A nanobody against a plasmid stabilization system protein from Planctomycetia

The starting design was a nanobody of 116 residues, modelled against a plasmid stabilization system protein from Planctomycetia. It sat mainly on the target's loops, using all three CDRs and part of its framework. All structures and binding effects described here were computed, not measured, and may be mistaken.

Target sequence: MPNSICIRPRARLDIVELAVFLGERNAELADRFLNACESTFQLLADSPGIGGAYPTTDQRLENLSVFRVSGFPNHVLFYYRRPQEIEIVRVLHGARDIDFILPET

Starting nanobody: EVQLVESGGGLVQAGGSLRLSCAASGSTSGLLRTGWYRQAPGKQRVVVASIGRLGGTKYSNSVKGRFTISRDNAKNTVYLQMNSLKPEDTAVYYCWLLKMSGVNYWGQGTQVTVSS

Here is the predicted structure of the unmutated complex.
């Protein structure tokens, strides 16, 4: 059984907001980013263990994993490995204050 | 490509203090978060403290108010100031560094022993 991909509503908004921001600079860049997100989701569904553990003291974030968006090294993807599923929690630019954003998710 | 070297561990009396250092060599570009785990005898590793690339700190409940993590970006060094030490703080303390790529790096560990 292949892993399914579940994208949280907030992560869907993250992706749209990032694509819009990138598209203001270059319309082709927005399309490349959306394609990169889809490719990365497929890669994680195939190989859920390739991300790194996000070390945390917050039990709400227990077992959270981190990976980059393929071809976009400054865009960080946060996900959980669930039974037969990859749950995408957030997609964020690494310049943001991730320390405050993640606990509010 | 990143090497982490811990120092500052040792034997200390309960109520005492130690300061751990973790020096990183190699490229730390893409740093997402860095910090400390500890592993007590017969226990699993647990996160003690961490600091994000923008300076946000997090602590386990067992060390809040006693431990302070800080980072010196010019020296690529993270510190853990440990005050009011208790015998239950006895463990091997490991420095770790997580990059935005998802790659984790670990130090060799430094022993901290707190005697009554």
């Amino acid at each position: 059984m292949p892993n399914s991909i579940c994208i949280r509503p907030r992560a869907r908004l993250d992706i749209v907001e990032l694509a819009v921001f990138l598209g203001e600079r270059n319309a082709e860049l927005a399309d490349r980013f959306l394609n990169a997100c889809e490719s990365t989701f497929q890669l994680l569904a195939d190989s859920p263990g390739i991300g790194g553990a996000y070390p945390t003291t917050d039990q709400r974030l227990e077992n959270l994993s981190v990976f980059r968006v393929s071809g976009f090294p400054n865009h960080v993807l946060f996900y959980y490995r669930r039974p037969q599923e990859i749950e995408i929690v957030r997609v964020l630019h690494g310049a943001r204050d991730i320390d405050f954003i993640l606990p509010e998710t | 490509e990143v090497q982490l070297v811990e120092s500052g561990g040792g034997l200390v009396q309960a109520g005492g203090s130690l300061r751990l250092s973790c020096a990183a060599s190699g490229s730390t570009s893409g740093l997402l978060r860095t910090g400390w785990y500890r592993q007590a005898p017969g226990k699993q590793r647990v996160v003690v403290a961490s600091i994000g690339r923008l300076g946000g700190t997090k602590y386990s409940n067992s060390v809040k108010g006693r431990f302070t993590i800080s980072r010196d970006n010019a020296k690529n060094t993270v510190y853990l100031q440990m005050n009011s030490l208790k015998p239950e703080d006895t463990a091997v303390y490991y420095c770790w560094l997580l990059k935005m790529s998802g790659v984790n790096y670990w130090g060799q560990g430094t022993q901290v022993t707190v005697s009554s």

Residues are numbered sequentially along each chain, without an antibody numbering scheme. The nanobody's L32, R33 and L98 lay against target Y54, while its Y37, V47 and W96 met target P55. Nanobody R33 also formed a salt bridge with target D99, and CDR3 made hydrogen bonds to the backbone of target G52 and A53. Each candidate carried a mutation in the nanobody and was compared with the parent, the best design up to that point.

The first candidate was L98F, in CDR3, where the leucine rested on target Y54. The modelled interface was essentially unchanged, and the leucine stayed. The phenylalanine spread across target G52, A53, Y54, P55 and V66, and nanobody M100 reached target N74. However, the hydrogen bonds from nanobody G102 and N104 to the target backbone disappeared, so the added packing may have been offset by lost polar contacts.

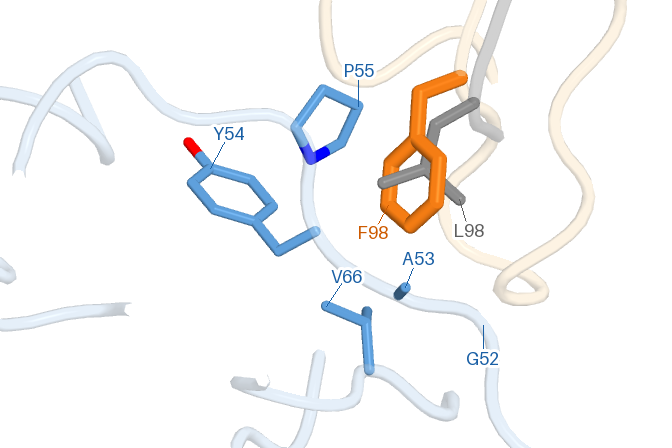
L98F beside target G52, A53, Y54, P55 and V66, with the old side chain in gray, the new one in orange and target residues in blue. The close-ups each come from a single predicted structure, whose polar contacts are dashed; some don't hold up in repeat predictions, and the text doesn't count them.

W96F changed a CDR3 tryptophan that lay against target P55. This candidate outperformed the parent in silico and took its place. The phenylalanine kept the proline contact and nanobody R33 joined it there, although N104 lost its hydrogen bond to target A53. Aromatic faces pair well with proline rings, and the smaller aromatic group may have fitted more easily among its neighbors.

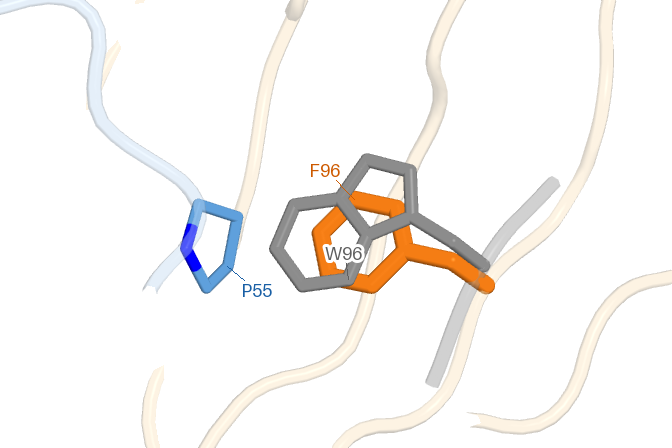
W96F and target P55.

M100V altered the CDR3 methionine that touched target V76 and G94. The modelled interface deteriorated sharply, and the mutation was dropped. No reliable binding geometry emerged, so there were no new contacts to interpret. Methionine is long and flexible, and a short, branched valine plausibly could not span the same distance.

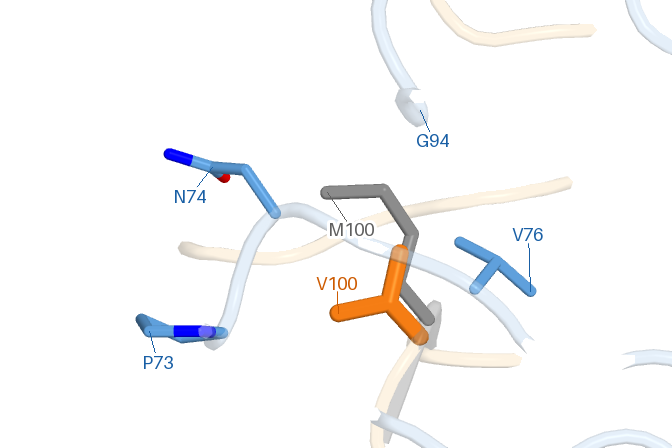
M100V with target P73, N74, V76 and G94.

In CDR2, Y59M replaced a tyrosine involved in a backbone hydrogen bond with target T57. The candidate performed about as well as the parent in silico and was not kept. The methionine only grazed T57, which suggested that neither the aromatic ring nor that hydrogen bond contributed much.

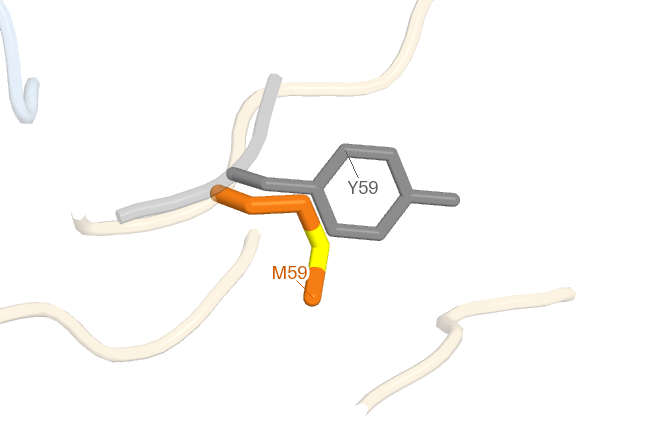
Y59M, with no target residue near enough to be drawn.

L98G removed the leucine side chain that contacted target Y54. This candidate underperformed badly in silico, and the parent stood. The nanobody could no longer be placed on the target with confidence. Glycine offers no side chain to bury and makes the backbone more flexible, so it probably left a gap where leucine and phenylalanine had both supplied hydrophobic bulk.

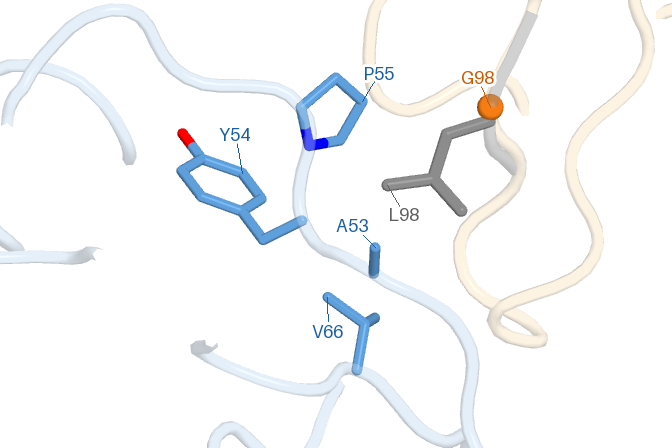
L98G near target A53, Y54, P55 and V66.

G30Y put a tyrosine in CDR1, at a glycine that had no consistent contact with the target. The modelled interface improved, and the parent now carried G30Y+W96F. The tyrosine lay against target P73 and N74. Its broad ring apparently reached a stretch of loop that glycine could not, extending the interface at no evident cost.

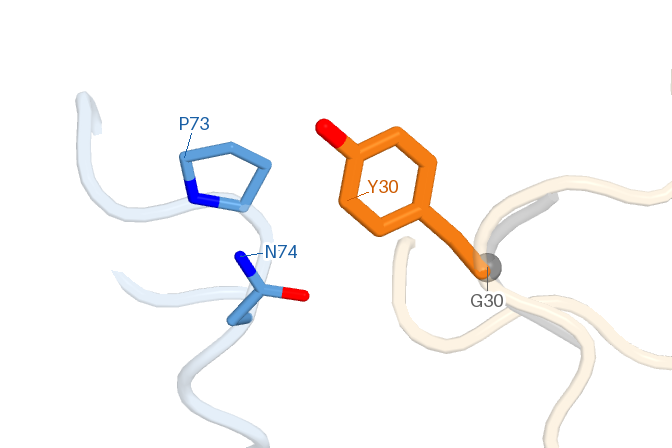
G30Y beside target P73 and N74.

M100P returned to the methionine, which in this parent touched target N74, V76 and G94. The candidate fell far below the parent in silico and was discarded. Of those partners, proline retained only V76. Nanobody K58 and L98 picked up target D99 and V66, but nanobody Y30, L32 and Y37 lost target P73, V66 and P55, respectively. As with valine, lack of reach was a likely cause, and proline's rigid backbone may also have shifted the loop.

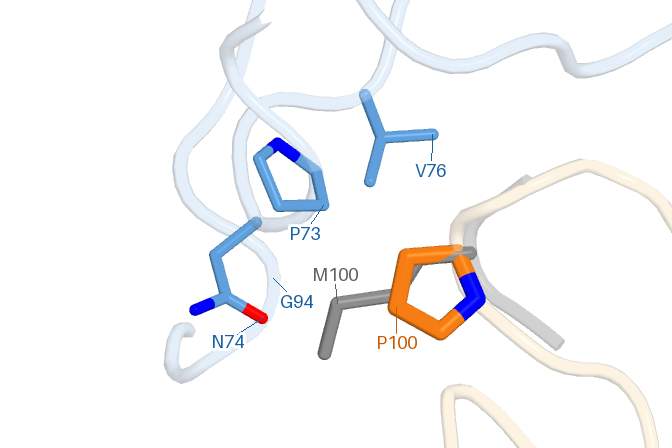
M100P with target P73, N74, V76 and G94.

G102T added a side chain to the CDR3 glycine whose backbone was hydrogen-bonded to that of target G52. A severe deterioration of the modelled interface followed, and glycine was retained. The prediction gave no dependable arrangement of the complex. Pairing two backbones requires a close approach, which the branched threonine may have obstructed.

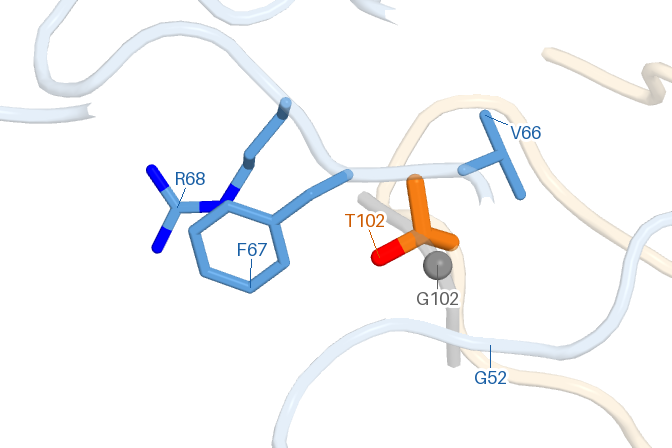
G102T near target G52, V66, F67 and R68.

L98F was then made in the G30Y+W96F parent, where the leucine touched target Y54 and P55. The candidate outperformed that parent in silico, and the mutation was carried forward. The ring again covered target G52, A53, Y54, P55 and V66. Nanobody K58 gained target D99, while L32 and R33 let go of target V66 and P55. This time the G102 hydrogen bond survived, and the N104 bond was already gone, so the extra packing seemed to come at a lower price. Which of the earlier mutations made the difference was not isolated.

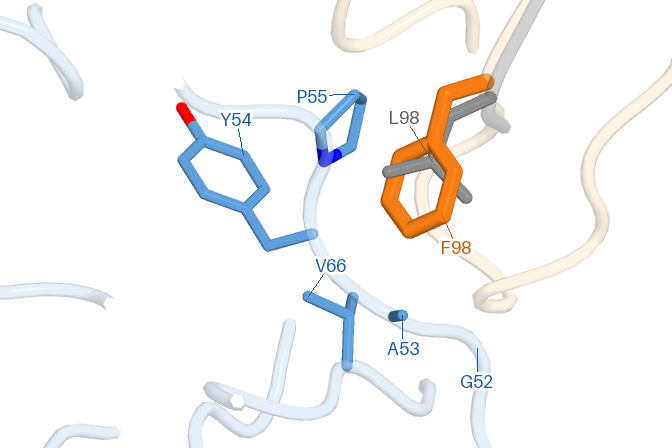
L98F against target G52, A53, Y54, P55 and V66.

F96M exchanged the aromatic ring on target P55 for a flexible chain. In silico, the candidate underperformed by a wide margin, leaving the parent in place. Methionine still touched P55, nanobody R33 regained it, and R53 hydrogen-bonded to the backbone of target G94. Framework residue V47, however, lost target P55 and T56. A flat ring at position 96 may have been needed to seat the proline against the framework.

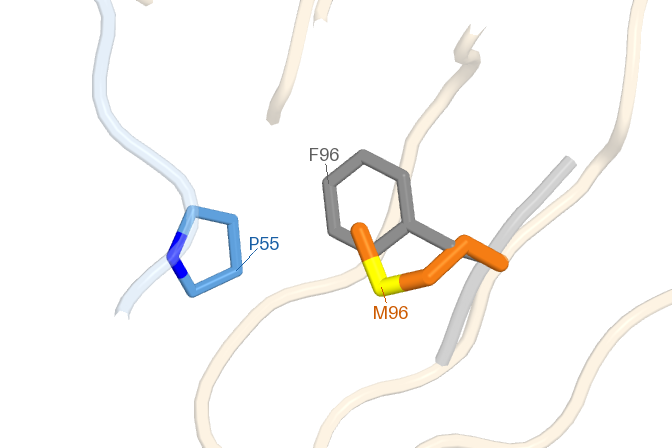
F96M and target P55.

G102T was tested again with F98 present, the glycine still pairing with the backbone of target G52. The modelled interface deteriorated greatly, and the mutation was rejected. Threonine touched target V66 and F67 in place of the hydrogen bond. Nanobody R33 and R53 gained packing with target D99 and A95, but F98 lost target G52. The side chain seemed to push CDR3 away from G52, a loss that the new contacts did not repay.

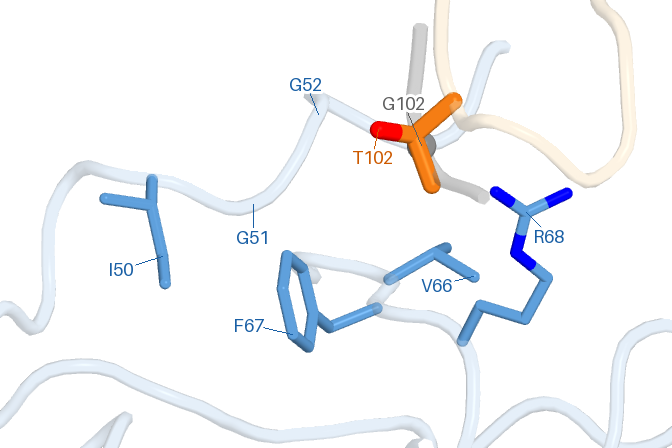
G102T with target I50, G51, G52, V66, F67 and R68.

Y30D substituted a small acidic residue for the tyrosine on target P73 and N74. This candidate underperformed in silico, so the tyrosine remained. Aspartate found no lasting partner, even with target R68 in the vicinity, and nanobody M100 lost target N74. The site appeared to reward a broad packing surface that a short, charged side chain could not provide.

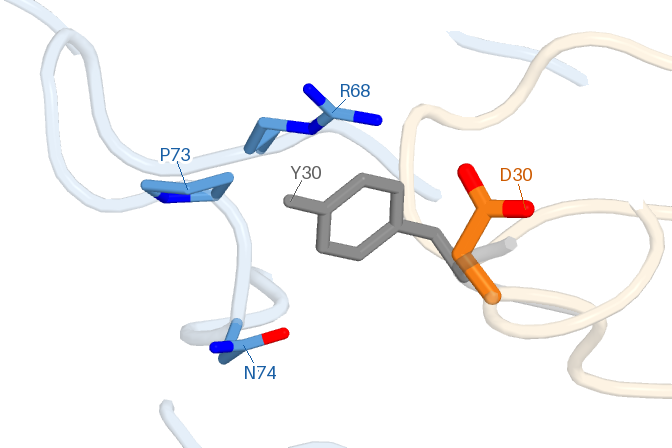
Y30D near target R68, P73 and N74.

G56R introduced arginine at a CDR2 glycine that only brushed target D99. The modelled interface neither improved nor deteriorated appreciably, and the parent was kept. Arginine lay along target D97 and D99 and formed a salt bridge with D97. The charges were complementary, but the cost of shedding water and immobilizing a long side chain may have cancelled the gain.

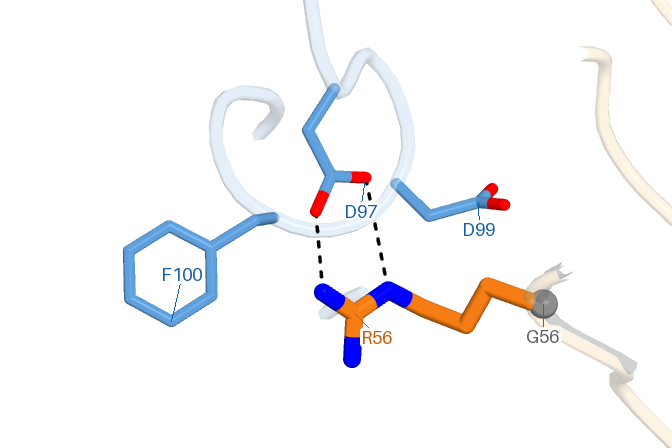
G56R beside target D97, D99 and F100.

F96W restored the original tryptophan in place of the phenylalanine on target P55. The reversion underperformed the parent in silico and was set aside. Tryptophan touched the same proline and nothing changed elsewhere, so the contacts did not explain the difference. The result nevertheless agreed with the earlier preference for the smaller aromatic group.

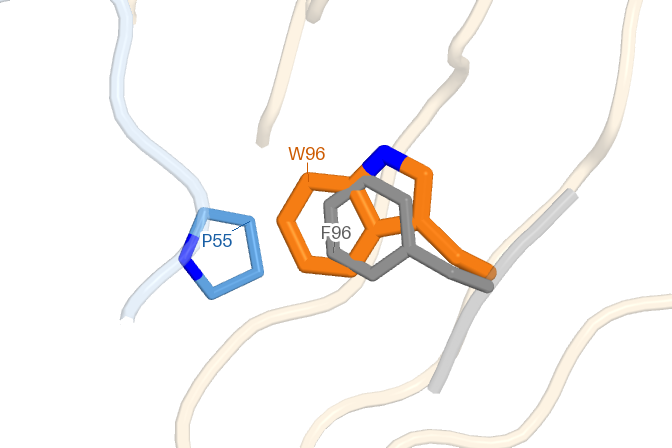
F96W and target P55.

S101F enlarged a CDR3 serine that rested against target R68. The modelled interface deteriorated markedly, and serine was kept. Phenylalanine maintained the R68 contact and added target P73, which gave no obvious reason for the decline. Possibly the bulky ring strained the loop between nanobody M100 and G102, both sensitive positions.

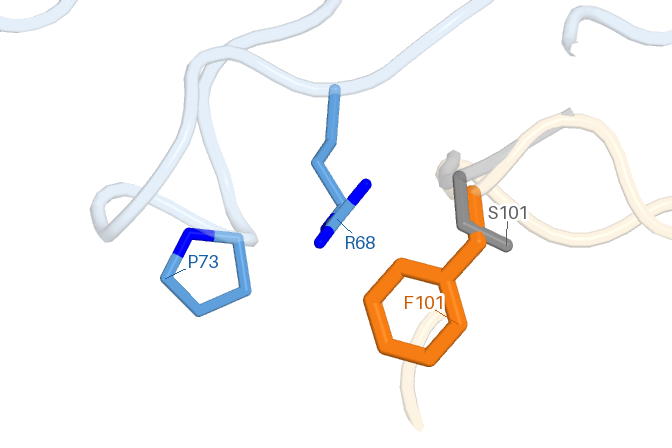
S101F with target R68 and P73.

Y30G took away the tyrosine that lay on target P73 and N74. The candidate underperformed in silico, and the parent was unchanged. Like aspartate, glycine made no persistent contact with the target, supporting the inference that the tyrosine's packing still mattered with F98 in place.

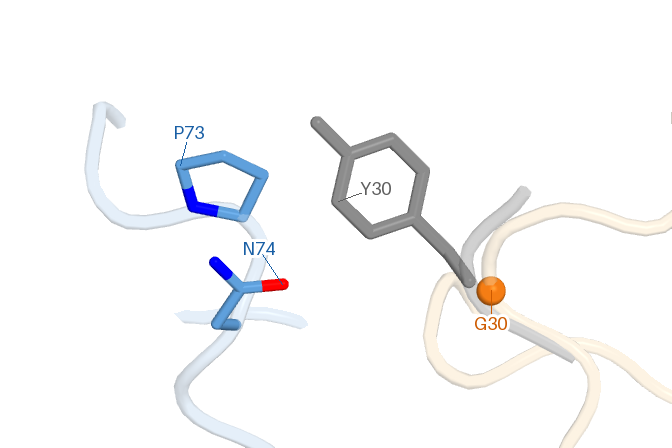
Y30G near target P73 and N74.

The best design overall was G30Y+W96F+L98F. It far outperformed the starting nanobody in silico, and its interface was predicted with confidence.

Final nanobody: EVQLVESGGGLVQAGGSLRLSCAASGSTSYLLRTGWYRQAPGKQRVVVASIGRLGGTKYSNSVKGRFTISRDNAKNTVYLQMNSLKPEDTAVYYCFLFKMSGVNYWGQGTQVTVSS

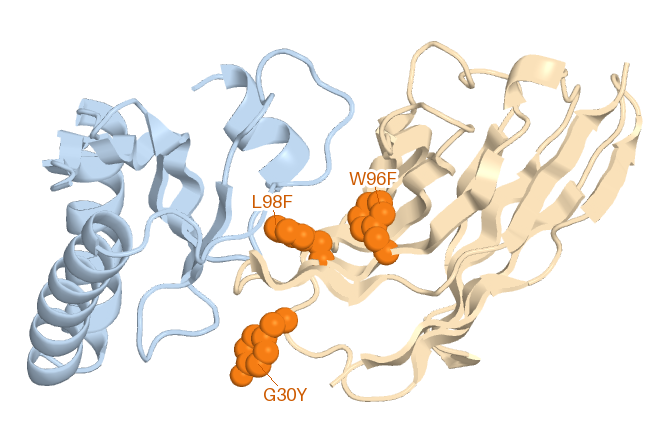
The final complex, with the target in pale blue, the nanobody in pale orange and the side chains that differ from the start as orange spheres.

For this target, the predictions favored close hydrophobic packing around its loop from G52 to P55. Phenylalanine at nanobody position 96 suited target P55 better than tryptophan and much better than methionine. Position 98 needed bulk, with phenylalanine preferred to leucine once Y30 and F96 were present. Nanobody L32, R33, Y37 and V47 surrounded the same loop, and R33 kept its salt bridge to target D99, though none of these was varied. On neighboring surfaces, the predictions favored tyrosine at nanobody position 30 for target P73 and N74, and the long methionine at 100 for target N74, V76 and G94. They also favored a small serine at 101 and glycine at 102, whose backbone paired with target G52.

The changes to avoid, by these predictions, were loss of the ring at 30 or 96, glycine at 98, short or rigid residues at 100, and added bulk at 101 or 102. An extra salt bridge from CDR2 brought no predicted benefit, and additional contacts tended to help only when the CDR3 backbone pairing and the packing around target P55 were preserved.